# Tuning a nanobody against a bacterial peptidase A2 domain-containing protein

Target sequence: MGTFFQTIEIAASLSGPFEAIEVLVDTGASYTWIPSPALSRLDTVPLFREQFILADGSIIEREATQIVVRLKDRSLFTICIYGDEGSMPLLGAVTLEEFGLGVDPINKRLIRVPLYLV

Starting nanobody: QVQLQESGGGLVQAGGSLRLSCAASGTISSSDSPGWYRQAPGKEREFVATILSNGNTNYADSVKGRFTISRDNAKNTVYLQMNSLKPEDTAVYYCAVYTVRGGVVKYWGQGTQVTVSS

Structure prediction before any mutation:
Amino acid sequence: MGTFFQTIEIAASLSGPFEAIEVLVDTGASYTWIPSPALSRLDTVPLFREQFILADGSIIEREATQIVVRLKDRSLFTICIYGDEGSMPLLGAVTLEEFGLGVDPINKRLIRVPLYLV
Amino acid sequence: QVQLQESGGGLVQAGGSLRLSCAASGTISSSDSPGWYRQAPGKEREFVATILSNGNTNYADSVKGRFTISRDNAKNTVYLQMNSLKPEDTAVYYCAVYTVRGGVVKYWGQGTQVTVSS
């Protein structure tokens, strides 16, 4: 489902330092995933471990943390999974929802989306 | 399914070069990312390089500046050009294909031996 790349900035704290990274926008991924070397450069600290069930039914386990994402004039904390070295950086559905953003798949951009309160 | 076959390994003197090829017997999805791993005797398999669907490349620190990954989609083939080889590069080299989500290897090749003599 994810079909375009978006530049975001990431940091371990609200005060930075921030690092720019190009991520694949992927609404099929729940959490945002960042390769471990990039998270290590920011000195993030693992906070918990999370299990993921793959399409073949197997289970993998990864460390997770919170990072600050700066995007669209906002800086917010979001859950971030430590991805393997060389893996695809992903901007996940939870982060998009936290920012009030959706995907315009035709124009390949992020758009503001009103949230339902019903 | 995809089957991966490596070729181009062999014995080479330190400072020399080799080019590894990885031919796929099926279609590699445009969203999947091919890459290379290696395993030295007595060590765990380690990441070497990957090429992402947007053309971005990633390298392990130990090979940056010496190794180059590339792909030829028309030939369904991935290459690893290895220059300035060191005895520490001696390993079995595996072609791999990553999934986009989770960053796990979907397919492994059979491996090709690279031996760098001093």

The site on this peptidase A2 domain-containing protein centres on a loop, D84 to M88. Around it lie the target's acidic E22 and D26 and nonpolar F5, L54, I60 and L90. Numbering is sequential along each chain, with no antibody scheme, and all mutations are in the binder.

Every structure and binding effect here is computed, not measured. Each round mutates the best design so far, called the reference.

## CDR2 and its surroundings

What does N56R do to a CDR2 residue that grazes target E22? Computed binding goes down. No reliable pose emerges, so contacts cannot explain why.

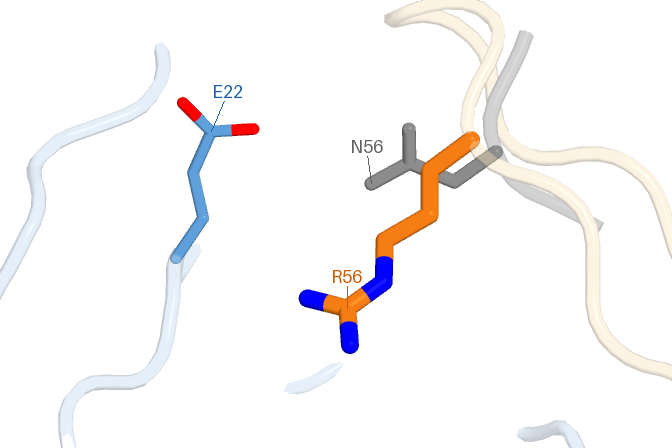
N56R beside target E22, with the old side chain gray, the new one orange and target residues blue. In every panel, a dashed line is a polar contact in that particular model; the text follows the consensus of the predictions, so the two can differ.

How does Y59H fare, given that the tyrosine only brushes target E85? It outperforms the start in silico and becomes the reference. H59 makes no lasting target contact, leaving the gain unexplained.

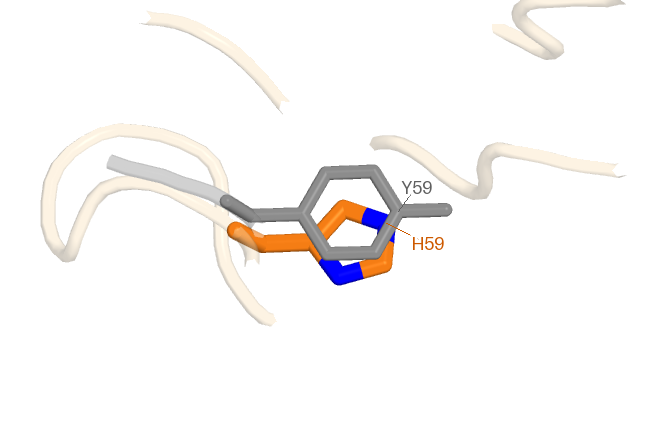
Y59H, with no target residue near enough to draw.

What follows N58Y, where the asparagine rests against target G86? The predicted loss is large. The variant cannot be placed confidently; perhaps a ring is too bulky so near the target's backbone.

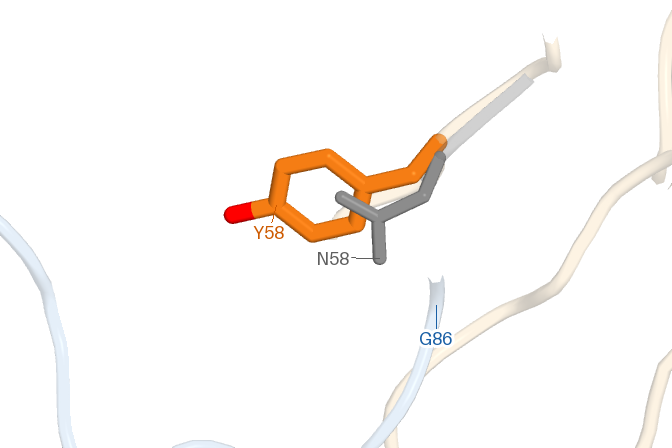
N58Y laid onto the reference pose, with target G86.

## Both CDRs at the target's central loop

What happens when L52F in CDR2 accompanies Y98R in CDR3? L52 lies against target M88, while Y98 hydrogen-bonds to target D84 and touches both it and S87. Computed binding rises sharply, and both mutations enter the reference.

F52 still meets target M88, and R98 hydrogen-bonds to the backbone of target E85 and G86. The pose shifts: binder N58 bonds to target G86's backbone, binder G102 forms a backbone-to-backbone hydrogen bond with target D84, and binder R101 reaches target L90. Binder T50 loses its bond and packing with target G86, and binder N54 leaves target F5. Arginine plausibly suits this acidic loop, but this round cannot divide the credit.

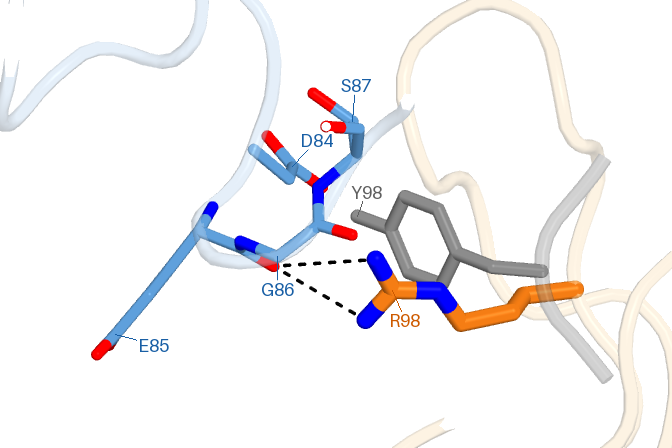
Y98R with target D84, E85, G86 and S87.

What does G102K do where CDR3's backbone bonds to target D84? It underperforms badly in silico, with no dependable pose. Glycine's small size or backbone freedom may be needed here.

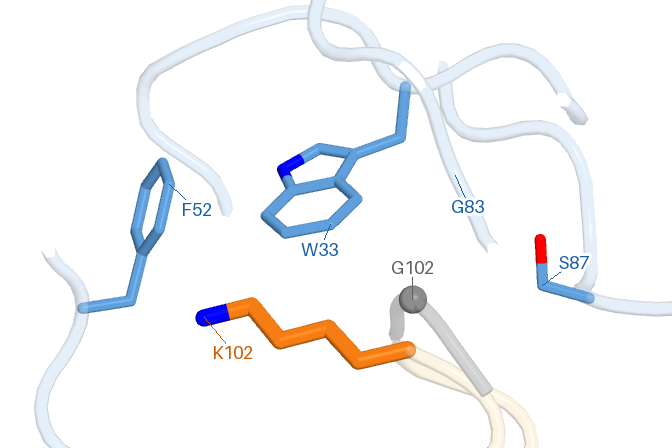
G102K with target W33, F52, G83 and S87.

And T50Y, at a CDR2 threonine that now just skims target G86? It is predicted to destabilize the complex greatly. Its placement is uncertain, possibly because tyrosine crowds the loop.

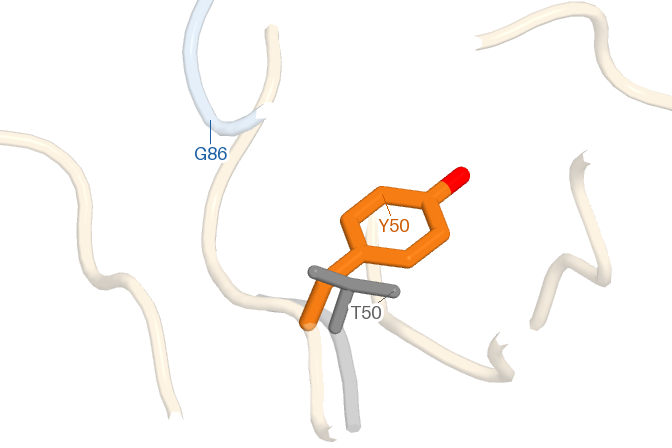
T50Y with target G86.

How does G102D affect the glycine bonded to target D84? Computed binding drops steeply, and no convincing pose remains. Charge repulsion could contribute, but lysine's similar result points toward the loss of glycine itself.

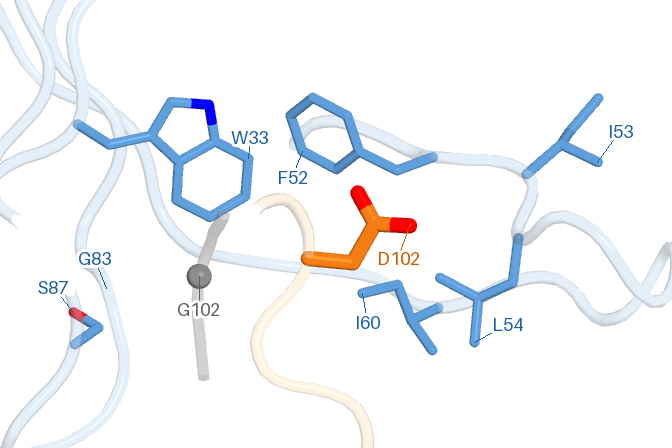
G102D laid onto the reference pose, with target residues including W33, L54 and I60.

What if R98E joins G102D, changing the residues that hold the target's backbone from D84 to G86? The pair brings a large predicted loss and no trustworthy pose. Acids probably suit this acidic loop poorly, though G102D alone does comparable harm.

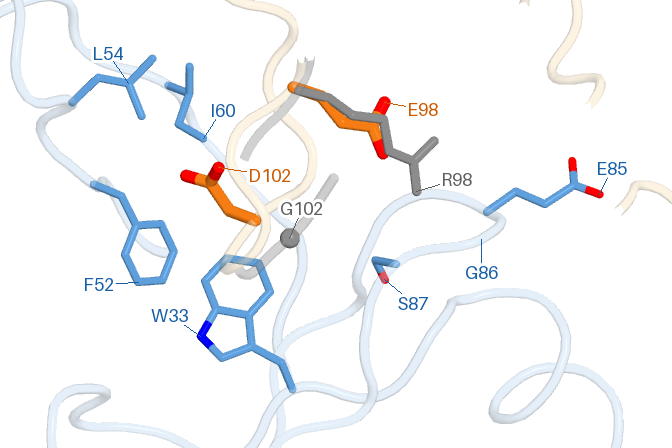
R98E and G102D laid onto the reference pose, with target residues including W33, E85 and G86.

## CDR2 near target F5, E22 and M88

What does N56R do in the present reference, where N56 lightly touches target F5? It gives a predicted gain and is carried forward. R56 lies against target F5 and forms a salt bridge with target E22. The same mutation underperforms in the starting design, so the intervening pose shift may be what brings these partners within reach.

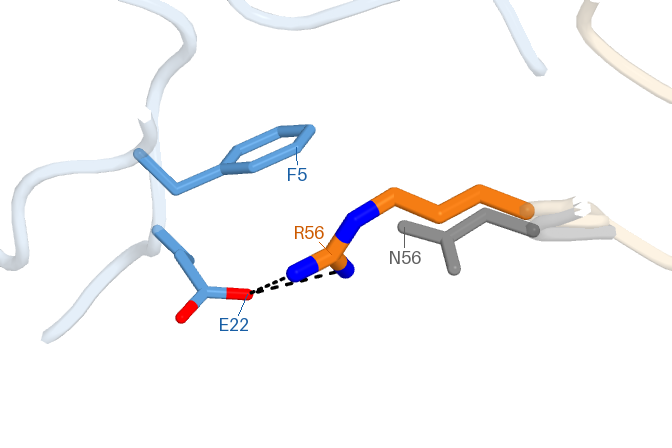
N56R with target F5 and E22.

How do F52H and R98N fare, replacing the ring on target M88 and the arginine bonded to target E85 and G86? Together they strongly underperform in silico. H52 keeps its contact, but N98 has no steady partner, and binder N58 and G102 lose their hydrogen bonds. Asparagine may be too short, although its effect is not isolated.

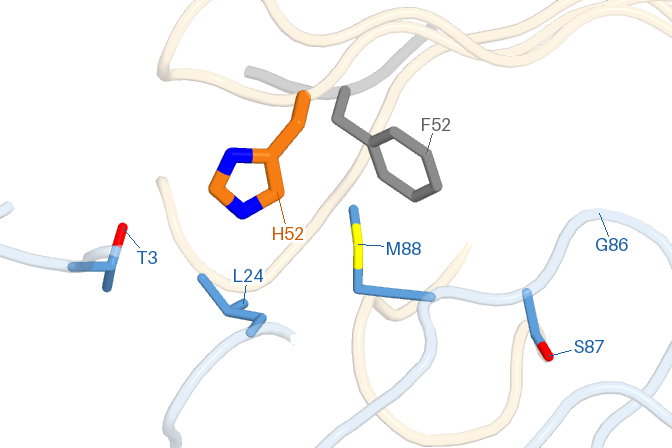
F52H with target T3, L24, G86, S87 and M88.

## CDR3 and its nonpolar neighbours

What comes of G103V, at a glycine in faint contact with target D84 and S87? Computed binding goes far down. V103 meets target W33, binder F52 and N54 pick up target S87 and F5 respectively, and binder R98 forms a salt bridge with target D84. However, binder N58 and R98 lose their bonds to target G86, and binder V100 leaves target M88. The new contacts apparently cannot replace that grip on the loop.

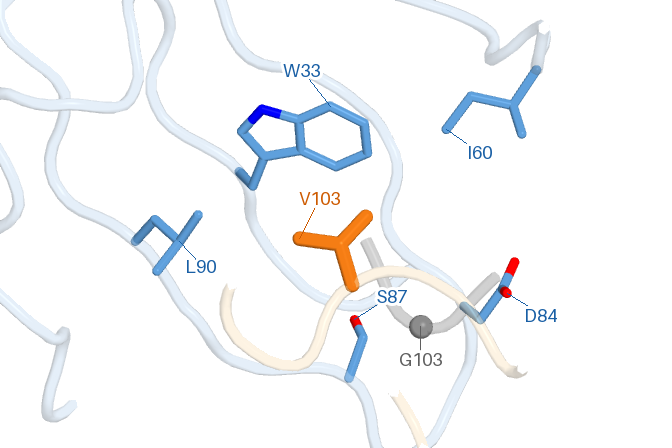
G103V with target W33, I60, D84, S87 and L90.

What about N58S with V104I, where N58 bonds to target G86 and V104 leans on target I60? Predicted binding is about unchanged, so the reference stays. S58 only grazes target G86, while I104 keeps the nonpolar contact. Both mutations may be tolerated, or their effects may cancel.

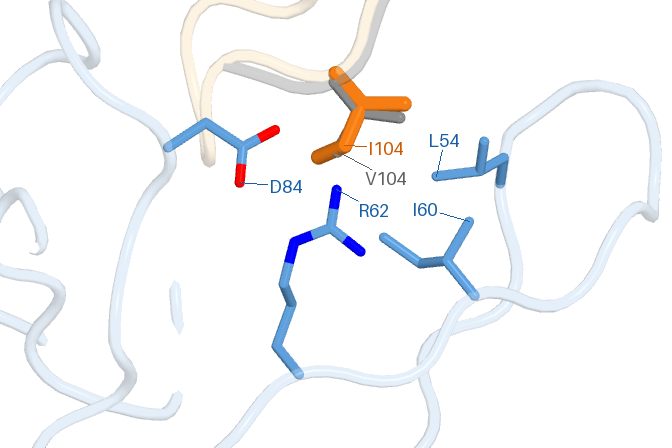
V104I with target L54, I60, R62 and D84.

What is the effect of V100T, at a valine nestled against target M88? The result is a predicted loss. T100 merely brushes target M1 and M88, suggesting that a hydroxyl serves this greasy contact less well than a methyl.

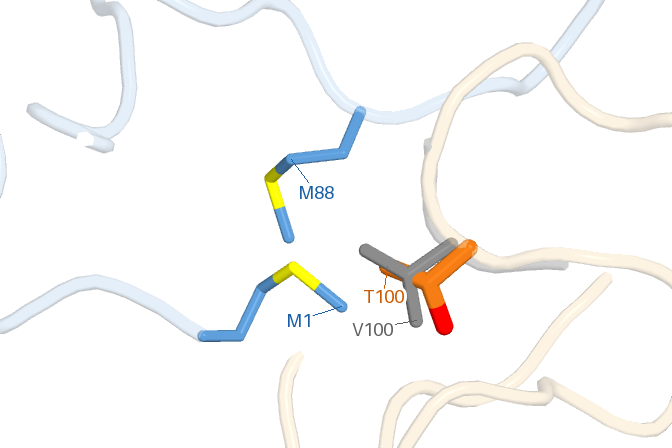
V100T with target M1 and M88.

## Across the CDR2 and CDR3 contacts

How does R56T combine with G102V? R56 engages target F5 and E22, and G102 bonds to target D84. The pair is predicted to destabilize the complex severely. T56 has no salt bridge and hardly reaches target F5, which binder N54 now contacts. V102 touches target I60 instead of bonding to the loop. Binder N58 loses its hydrogen bond, and binder R101 and V104 leave target G28 and I60 respectively. Either mutation could be responsible.

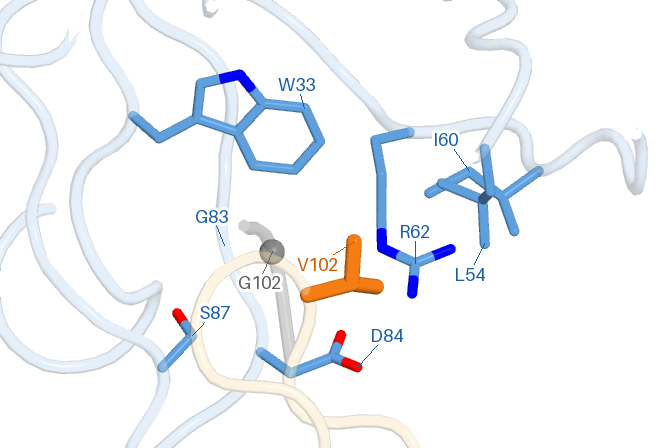
G102V with target residues including W33, I60 and D84.

What do R56L and R98H do, replacing one arginine at target F5 and E22 and another at target E85 and G86? Computed binding falls a long way. L56 retains the packing without the salt bridge, and H98 scarcely meets target G86. Binder V100 gains a backbone bond with target M88, but binder N58 and G102 lose their hydrogen bonds. The shorter side chains probably lack arginine's reach and charge.

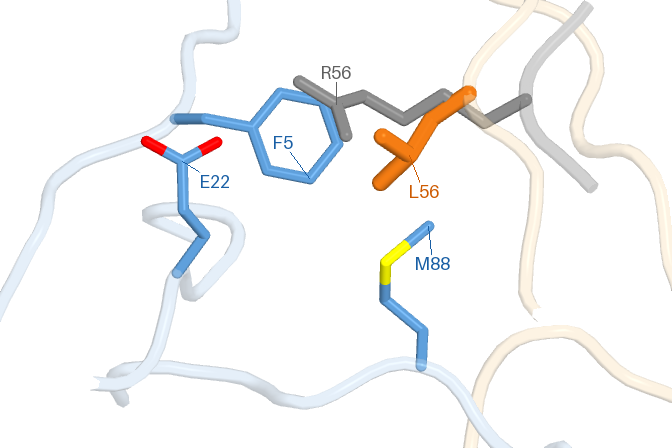
R56L with target F5, E22 and M88.

Where does G102W lead, putting tryptophan in place of the glycine bonded to target D84? It produces a large predicted loss. W102 contacts target A29, W33 and L54, and its backbone bonds to target R62, yet the bond to target D84 is gone. With basic, acidic and aromatic replacements all underperforming, this position likely wants no side chain.

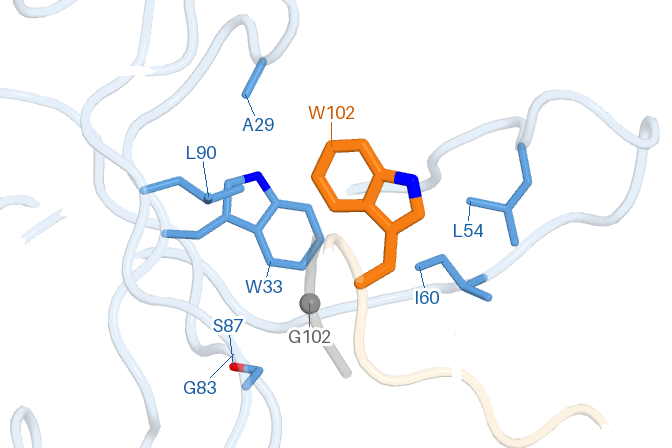
G102W with target residues including A29, W33 and L54.

What happens when R98Y restores tyrosine at the position bonded to target E85 and G86? The variant falls far below the reference in silico and has no reliable pose. This single mutation shows that R98 matters in this background, probably through its bonds to the loop's backbone.

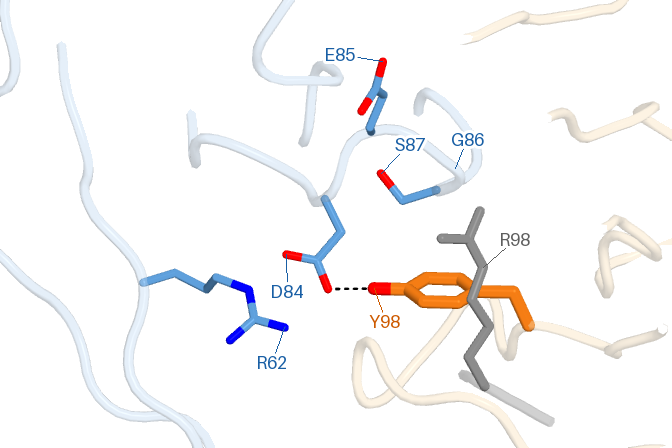
R98Y with target R62, D84, E85, G86 and S87.

How does F52M fare, exchanging the ring on target M88 for a flexible chain? Computed binding declines sharply. M52 still touches target M88, but binder G102 loses its bond to target D84. The phenyl ring may help hold the whole binder in position.

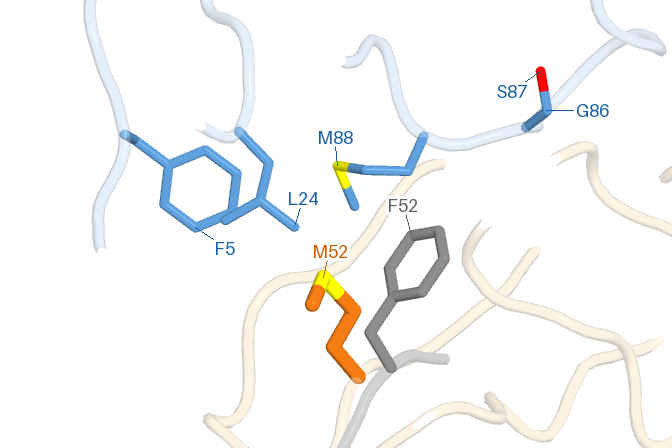
F52M with target F5, L24, G86, S87 and M88.

## The whole interface

The best design carries L52F, R56 from N56R, Y59H and Y98R. It far outperforms the start in silico, and its interface is predicted with confidence.

Final nanobody: QVQLQESGGGLVQAGGSLRLSCAASGTISSSDSPGWYRQAPGKEREFVATIFSNGRTNHADSVKGRFTISRDNAKNTVYLQMNSLKPEDTAVYYCAVRTVRGGVVKYWGQGTQVTVSS

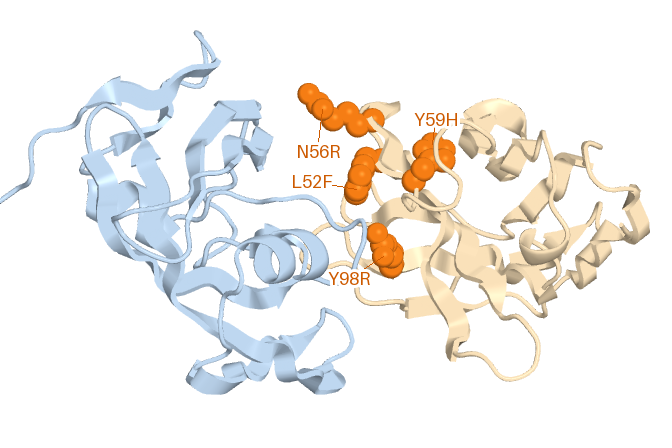
The final complex, with the target pale blue, the binder pale orange and side chains that differ from the start as orange spheres.

The predictions favor a binder that holds the backbone of the target's D84 to G86 stretch, using a long, positive R98 and a glycine at 102. Binder F47 in the framework and N58 also contact this stretch, though S58 is tolerated alongside I104. Binder R56 suits target F5 and E22 in this pose, and binder R101, never mutated, pairs with target D26. Nonpolar side chains complete the interface: binder F52 and V100 on target M88, and binder V104 on target I60.

The predictions argue against tyrosine at binder positions 50 and 58, side chains at 102, valine at 103, threonine at 100, and the tested replacements of F52 and R98. They also disfavor extra packing that costs hydrogen bonds to the target's central loop.